# Shaping an antibody Fv against the protease Prp

An N-terminal methionine marks this site on Prp, the ribosomal processing cysteine protease from Oscillospiraceae. In the starting antibody Fv, CDR-H3 rests against it, while other loops reach nearby strands and a helix.

Target sequence: MVVCDFLKDPKGELLGFLMEGHAGSGREDKGEEIVCAAVSSAAYLVVNTITDVLHAEAVVDTADGRCSLKLPSGRAYSSQPILEGFKLHMLGLEEQYPKRIKVRYQEV

Starting design: VH: QVQLQQSGAELVKPGASVKISCKASGYDFTVDLDNWVKQRPGKGLEWIGQIYPEIGITNYNGKFKGKATLTADKSSSTAYMQFSSLTSEDSAVYFCARWEPSPDEIYMYWGQGTTLTVSS VL: DIQMTQTTSSLSASLGDRVSISCRASQDIGKGVNWYQQKPDGTVKLLIHYAKQLQSGVPSRFSGSGFGTDYSLTITNLEQEDIATYFCQQDFSVHPTFGAGTKLEIK

Predicted complex (target, then binder):
């Protein structure tokens, strides 16, 4: 299962995400491989947009089985469109693959 | 088939520490997400925290932060929950529960429960 | 925290009956609800994932419904083995919470 936690401040502004179970599990079938590829590709698009296009100061961690991005509170305004788009993308995947993808929310 | 076996019942005194284990057994087993749940009589179910064994990341219910410590040993497929500074309010049944992916489906397995009694 | 409310604490029904157990969330949680069965011996089993997804090995007489804040577990053709306590649980938040449970008894 891929679990994606969206991080929010108390006002509901998106500060990033923590994604786990992502890519390289070694036990995936072809259907699961396609879902993991779709998730990985979208996560990299989001990270690259925030860091290399918007030049936001983000803490990024891409360890084995994990991809995360975190922005400081009060410095995430320019990243809201891409983060909201990523949230909608992941919610769409969860609806289509509810046994493989879980979207959750965490207030920080 | 996967089974979660928890360590046996514990009777301890206030102020003590205890460590409860949850061992998974099965062939092609992958460890995904280990959850721990508390059940007191008449109080329902309360989530304690979770651990991602592959990467060692933990999330805790704030009520249990500093009280419970979750660890895992991937080589033995065993998760652990350690409590410290026990009080009578910690008397409960404790469950581990684990999500396990398969080629076609994701299963959730629960351990049998471990009864903890904190008594003077 | 998101509160999950099961207003019915116990329910009595006859073999062969249809029953529904209700659960309400304190906010919109979409389909982020699961249903669990706890047998009298204390064993716990997941029945329904993601509001409606029946787990493998669970009889088809169990079904889930709901979206938003209102959810139901429906059991048709009640059997003796259905004596249990049923819990709803939200996993919309990283901090999951459970309903207080509904105890099902069969006369």
């Amino acid at each position: 299962m891929v679990v994606c936690d969206f991080l929010k401040d108390p006002k509901g502004e998106l500060l990033g995400f923590l994604m786990e179970g992502h890519a390289g599990s070694g036990r995936e079938d072809k259907g699961e491989e396609i879902v993991c590829a779709a998730v990985s590709s979208a996560a990299y698009l989001v990270v690259n947009t925030i860091t290399d296009v918007l030049h936001a100061e983000a803490v990024v961690d891409t360890a084995d089985g994990r991809c995360s991005l975190k922005l400081p509170s009060g410095r995430a305004y320019s990243s809201q469109p891409i983060l909201e788009g990523f949230k909608l993308h992941m919610l769409g995947l969860e609806e289509q693959y509810p046994k493989r993808i879980k979207v959750r929310y965490q207030e920080v | 088939q996967v089974q979660l076996q928890q360590s046996g019942a514990e009777l301890v005194k206030p102020g003590a520490s205890v460590k409860i284990s949850c061992k998974a057994s099965g062939y092609d087993f992958t460890v995904d997400l280990d959850n721990w749940v508390k059940q007191r009589p008449g109080k329902g179910l309360e989530w304690i925290g979770q651990i991602y064994p592959e990467i060692g990341i933990t999330n805790y219910n704030g009520k249990f932060k500093g009280k419970a410590t979750l660890t895992a040993d991937k080589s033995s497929s065993t998760a652990y929950m350690q409590f410290s500074s026990l009080t009578s309010e910690d008397s409960a049944v404790y469950f581990c529960a684990r999500w396990e992916p398969s080629p076609d489906e994701i299963y959730m397995y629960w351990g049998q429960g471990t009864t903890l009694t904190v008594s003077s | 925290d998101i509160q999950m409310t099961q207003t019915t604490s116990s329910l009595s029904a006859s073999l062969g009956d249809r029953v529904s157990i209700s659960c309400r969330a304190s906010q919109d949680i979409g389909k982020g609800v699961n249903w669990y069965q706890q047998k009298p011996d204390g064993t716990v089993k997941l029945l329904i994932h993601y509001a409606k997804q029946l787990q493998s090995g669970v009889p088809s007489r169990f079904s889930g419904s709901g979206f938003g804040t209102d959810y139901s577990l429906t059991i048709t053709n009640l059997e003796q083995e259905d004596i249990a306590t049923y819990f709803c649980q939200q996993d919309f938040s990283v901090h999951p919470t459970f309903g207080a449970g509904t105890k099902l008894e069969i006369k």

All structures and outcomes here are computed, and none has been checked by experiment. Numbering runs sequentially along each chain, not by an antibody scheme. Binder residues are marked VH or VL, and unmarked residues belong to the target.

## Around Glu20 and Glu95

VH Tyr52 lies against Glu20, and VL Lys31 forms a salt bridge with Glu95. What happens with VH Y52W and VL K31N?

Result: A large predicted loss, with no reliable placement of the Fv. The bulkier indole may crowd the strand, or neutral asparagine may forfeit a useful charge pair. The starting design remains the baseline, the best design so far.

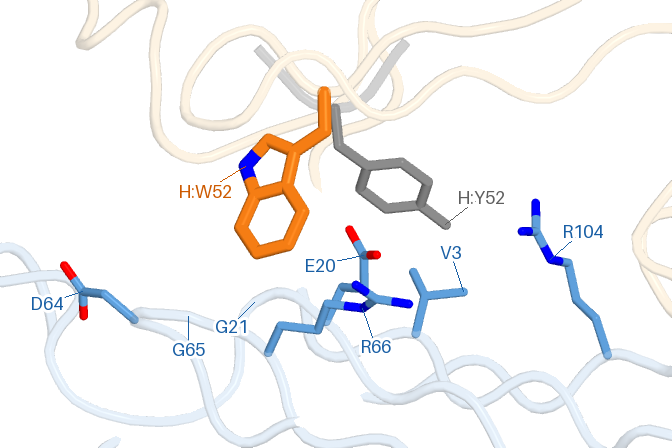
VH Y52W laid onto the earlier pose near Val3, Glu20 and Arg66, with the old side chain gray, the new one orange and target residues blue. Here and below, any dashes link polar atoms that lie close in one sampled model; the text counts only contacts that most of the models share.

VH Pro101 has no consistent target contact, while VL Tyr50 covers Glu94, Glu95 and Pro98 and hydrogen-bonds to Glu95. How do VH P101A and VL Y50Q fare?

Result: The calculation strongly disfavors the pair and finds no convincing pose. Losing the flat ring against the helix is a plausible cause, though removing proline could also loosen CDR-H3.

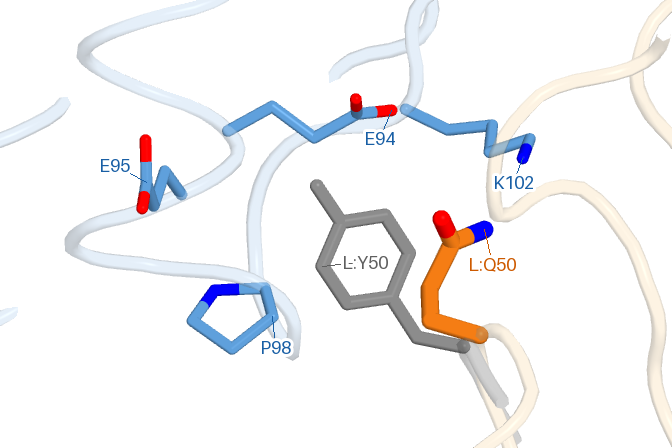
VL Y50Q beside Glu94, Glu95 and Pro98.

## The VH loops, Arg66 and the N-terminus

In CDR-H2, VH Ile55 touches Arg66, and VH Ile57 touches Glu20 and Arg66. What follows from VH I55F with VH I57T?

Result: A large predicted gain, and both replacements enter the baseline. VH Phe55 meets Ala63 and Arg66, while VH Thr57 hydrogen-bonds to Glu20 and Arg66. Elsewhere, VH Glu54 gains a hydrogen bond to His22. A hydroxyl probably suits these charged neighbors, and the phenyl ring may fill the adjacent space better, but their contributions cannot be separated.

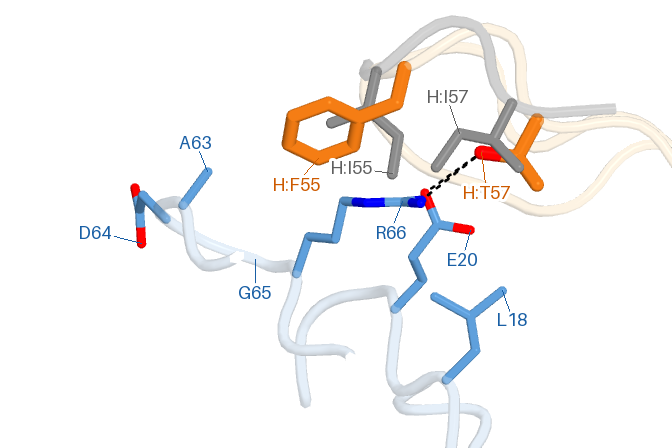
VH I55F and VH I57T with Glu20, Ala63 and Arg66.

VH Ile106, in CDR-H3, rests on Met1. What does VH I106Y do?

Result: This variant is a better predicted binder and becomes the baseline. The tyrosine lies against Met1 and Gly24 and hydrogen-bonds to the backbone of Met1, His22 and Gly24. It likely helps by keeping a nonpolar contact while reaching backbone groups that isoleucine's side chain cannot satisfy.

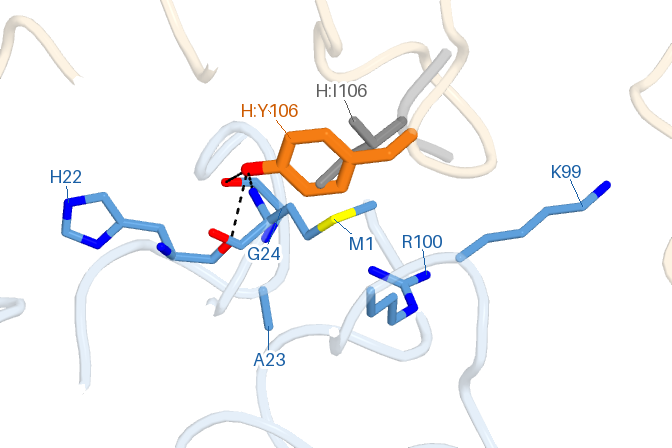
VH I106Y among Met1, His22 and Gly24.

VH Asp32 hydrogen-bonds to the Met1 backbone, and VH Pro101 now touches Ser25. What is the effect of VH D32S with VH P101L?

Result: Predicted binding is far poorer, and the pose shifts. VH Ser32 has no stable partner, VH Leu101 moves onto Met1 and Val3, and hydrogen bonds from VH Tyr52 and VH Glu54 disappear. New CDR-H3 contacts apparently fail to make up for the disrupted polar network.

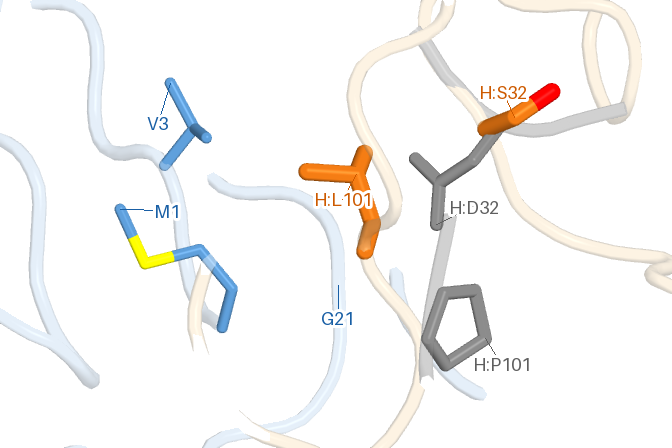
VH P101L and VH D32S near Met1, Val3 and Gly21, with the old binder laid onto the new pose.

## The C-terminal strand, the helix and the Gly21 loop

In CDR-L3, VL Phe92 and VL Val94 form backbone hydrogen bonds with Tyr105. The phenylalanine also leans on Tyr105, the valine meets Asp5, Arg104 and Gln106, and VL Ser93 grazes Arg104 and Tyr105. How do VL F92H, S93R and V94I fare together?

Result: The calculation disfavors them. The main contacts persist, and VL Arg93 only skims the target, so the contacts do not explain the loss.

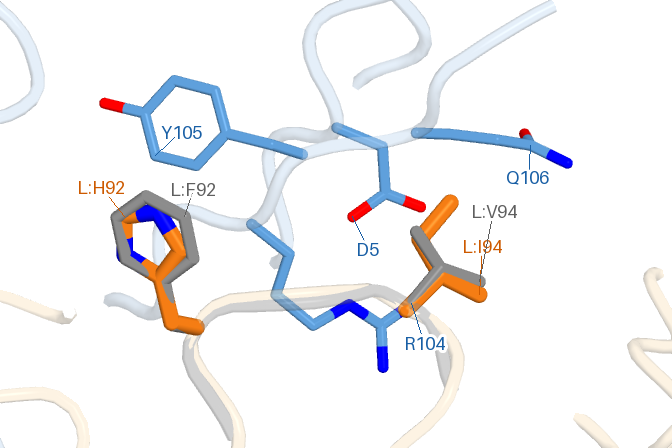
VL V94I and VL F92H with Asp5, Arg104, Tyr105 and Gln106.

VL Tyr50 still covers Glu94, Glu95 and Pro98, and VL Ser93 sits at the edge of Arg104 and Tyr105. What comes of VL Y50N with VL S93T?

Result: A large predicted loss. VL Asn50 hydrogen-bonds to Lys102 but gives up the helix contacts, and neighboring contacts with Pro98 and Lys99 also lapse. VL Thr93 stays peripheral. Together with the VL Y50Q variant, this suggests that a small amide cannot stand in for the broad ring.

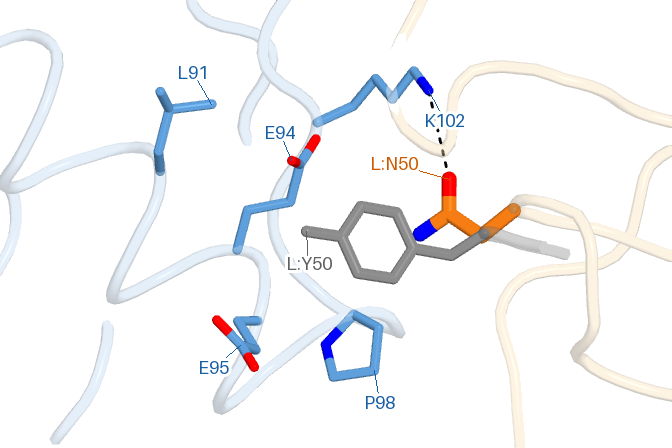
VL Y50N near Glu94, Glu95, Pro98 and Lys102.

VH Phe55 now contacts Glu20, Gly65 and Arg66, the VL Leu54 backbone bonds to Lys99, and VL Phe92 leans on Tyr105. What happens with VH F55Y, VL L54M and VL F92A?

Result: The variant is a poorer predicted binder. VH Tyr55 gains hydrogen bonds to Gly21, His22 and Gly65 but leaves Arg66, and VH Glu54 loses His22. Both VL positions keep their backbone bonds, though alanine no longer covers Tyr105. The new hydroxyl may merely displace an existing partner, or the missing VL ring may be the cost.

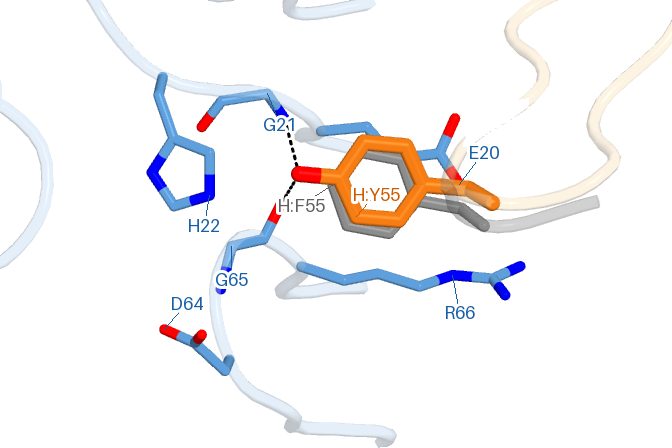
VH F55Y among Glu20, Gly21, His22, Gly65 and Arg66.

VL Ser93 only brushes Arg104 and Tyr105. What does VL S93Q do alone?

Result: Predicted binding is essentially unchanged, so the baseline stays. Glutamine remains just as marginal, presumably finding no partner for its amide.

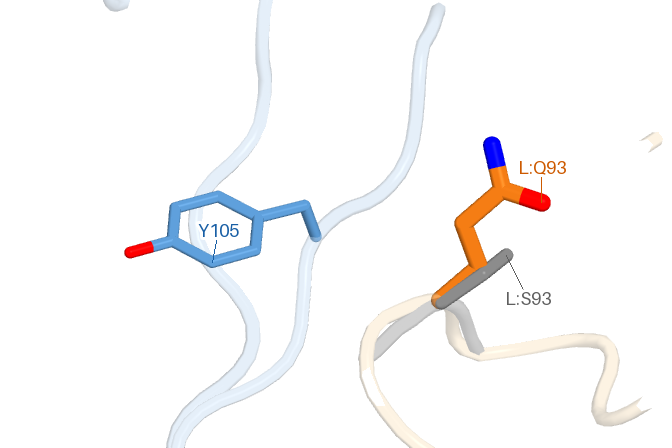
VL S93Q beside Tyr105.

## Around Glu20, Lys102 and Tyr105

VH Tyr52 bonds to the Met1 backbone and touches Glu20 and Gly21. VH Ser102 has no lasting contact, and VL Gly32 scarcely reaches Lys102. How do VH Y52H, VH S102E and VL G32S fare?

Result: The calculation favors the variant, and all three replacements join the baseline. VL Ser32 hydrogen-bonds to Lys102, VH His52 retains only glancing contact, and VH Glu102 stays unengaged. The added hydroxyl is a plausible source of the gain, but no variant isolates it.

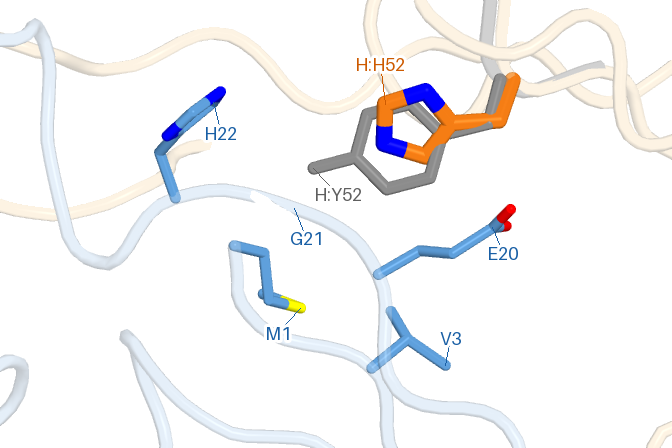
VH Y52H near Met1, Glu20 and Gly21.

VL Ser93 still grazes Arg104 and Tyr105. What is the effect of a positive charge there, through VL S93R alone?

Result: The prediction hardly moves, and serine is kept. Arginine skims Arg104, Tyr105 and Glu107 without forming a salt bridge. The earlier CDR-L3 loss therefore probably came from VL F92H or VL V94I, although the baseline has since changed.

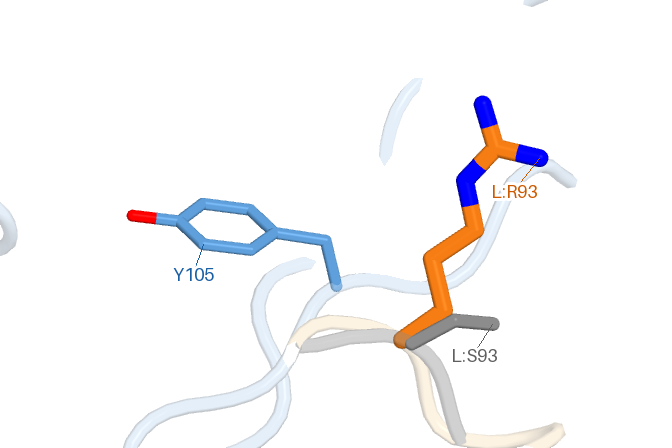
VL S93R beside Tyr105.

What if the same lightly touching serine becomes hydrophobic, through VL S93I?

Result: The variant is about level with the baseline in the calculation and is not adopted. Isoleucine does settle against Tyr105, but this peripheral contact seems to add little.

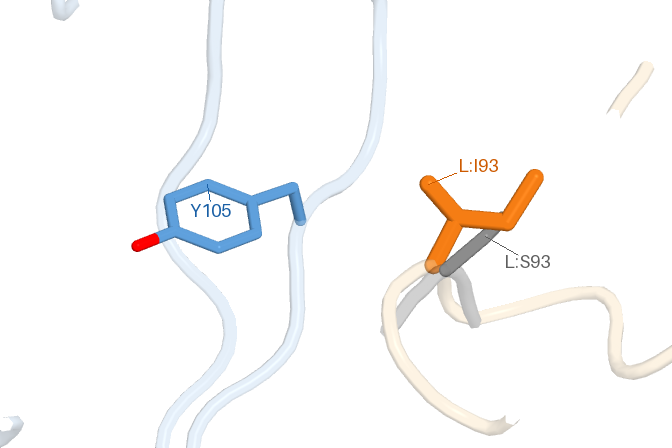
VL S93I beside Tyr105.

VH Pro103 brushes Ser25 and Asp29, VH Glu105 lies along Lys99, and VL Val94 fits against Asp5, Arg104 and Gln106. What follows from VH P103D, VH E105W and VL V94S?

Result: A predicted loss. VH Asp103 holds no contact, VH Trp105 stays on Lys99, and VH Tyr106 loses a backbone bond to that lysine. VL Ser94 keeps only its backbone pairing with Tyr105. The lost valine packing may matter, as may an acid placed near Asp29 or removed from beside Lys99.

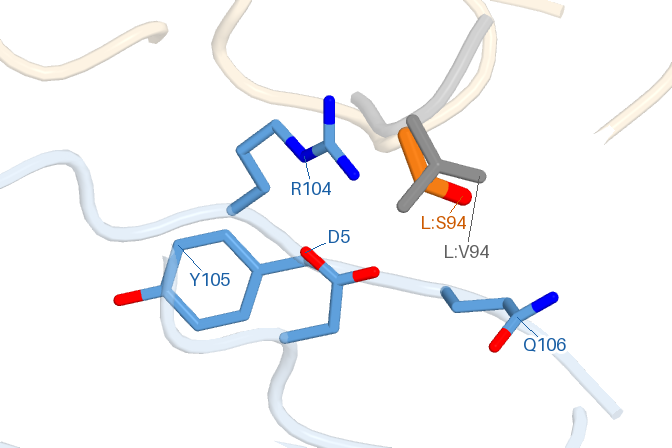
VL V94S with Asp5, Arg104, Tyr105 and Gln106.

## CDR-H2 beside His22

VH Glu54 hydrogen-bonds to His22. What does VH E54G do?

Result: It gives a poorer predicted binder. Glycine cannot reach His22, and VH Tyr106 also loses its bond to that residue's backbone, while VH Pro101 leaves Ser25. The glutamate thus appears to steady a wider set of contacts along this target loop.

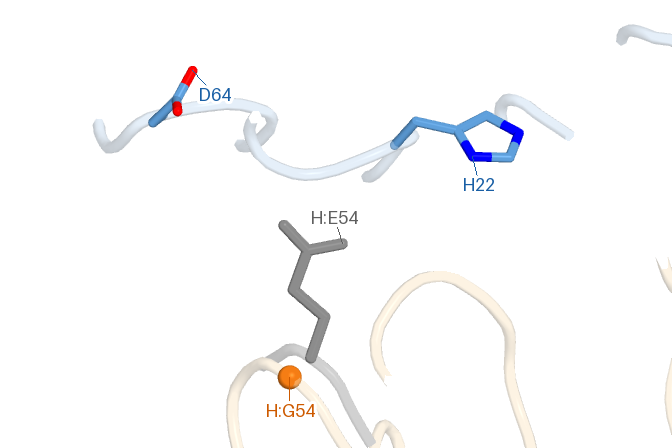
VH E54G near His22 and Asp64.

VH Phe55 sits against Glu20, Gly65 and Arg66, and VL Ser32 bonds to Lys102. How does VH F55W with VL S32V fare?

Result: The pair is heavily disfavored by the calculation, and no dependable pose emerges. Tryptophan may be too large for the space, and valine lacks a hydroxyl for Lys102. Either could be responsible.

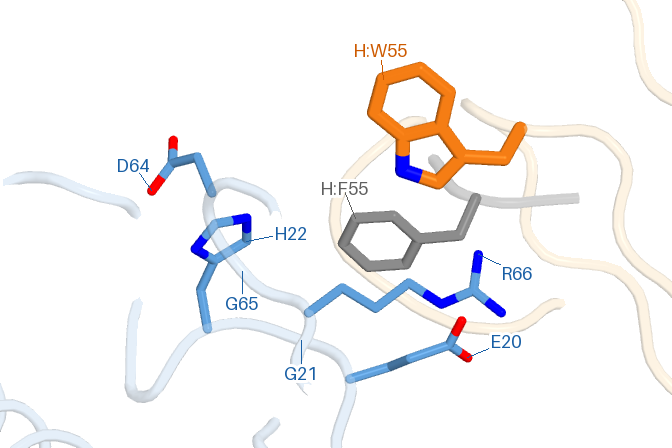
VH F55W laid onto the earlier pose near Glu20, Gly65 and Arg66.

## The whole interface

The best design carries VH Y52H, I55F, I57T, S102E and I106Y, plus VL G32S. It is a far better predicted binder than the start, with a confidently modelled interface.

Final design: VH: QVQLQQSGAELVKPGASVKISCKASGYDFTVDLDNWVKQRPGKGLEWIGQIHPEFGTTNYNGKFKGKATLTADKSSSTAYMQFSSLTSEDSAVYFCARWEPEPDEYYMYWGQGTTLTVSS VL: DIQMTQTTSSLSASLGDRVSISCRASQDIGKSVNWYQQKPDGTVKLLIHYAKQLQSGVPSRFSGSGFGTDYSLTITNLEQEDIATYFCQQDFSVHPTFGAGTKLEIK

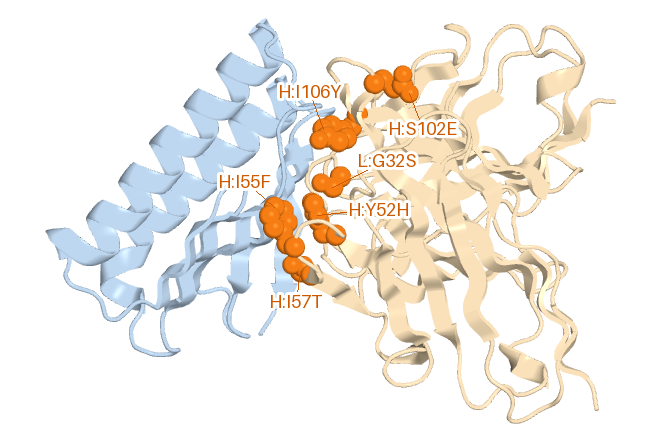
The final complex, with the target pale blue, the binder pale orange and side chains that differ from the start as orange spheres.

Around the target's N-terminus, the predictions favor tyrosine at VH 106, combining packing with bonds to the target backbone, and glutamate at VH 54 for His22. Single replacements support both. Evidence from combined replacements points to phenylalanine at VH 55, small hydroxyl side chains at VH 57 and VL 32, and keeping VH Asp32 and VH Pro101.

On the helix and C-terminal strand, the favored designs retain a broad ring at VL Tyr50, a positive VL Lys31 facing Glu95, and nonpolar VL Phe92 and VL Val94 around the backbone pairing with Tyr105. VL 93 tolerates varied side chains without predicted benefit. The calculations argue against glycine at VH 54 and, less certainly because other replacements came along, against tryptophan at VH 52 or 55, small amides at VL 50, and trimming VL 92 or 94.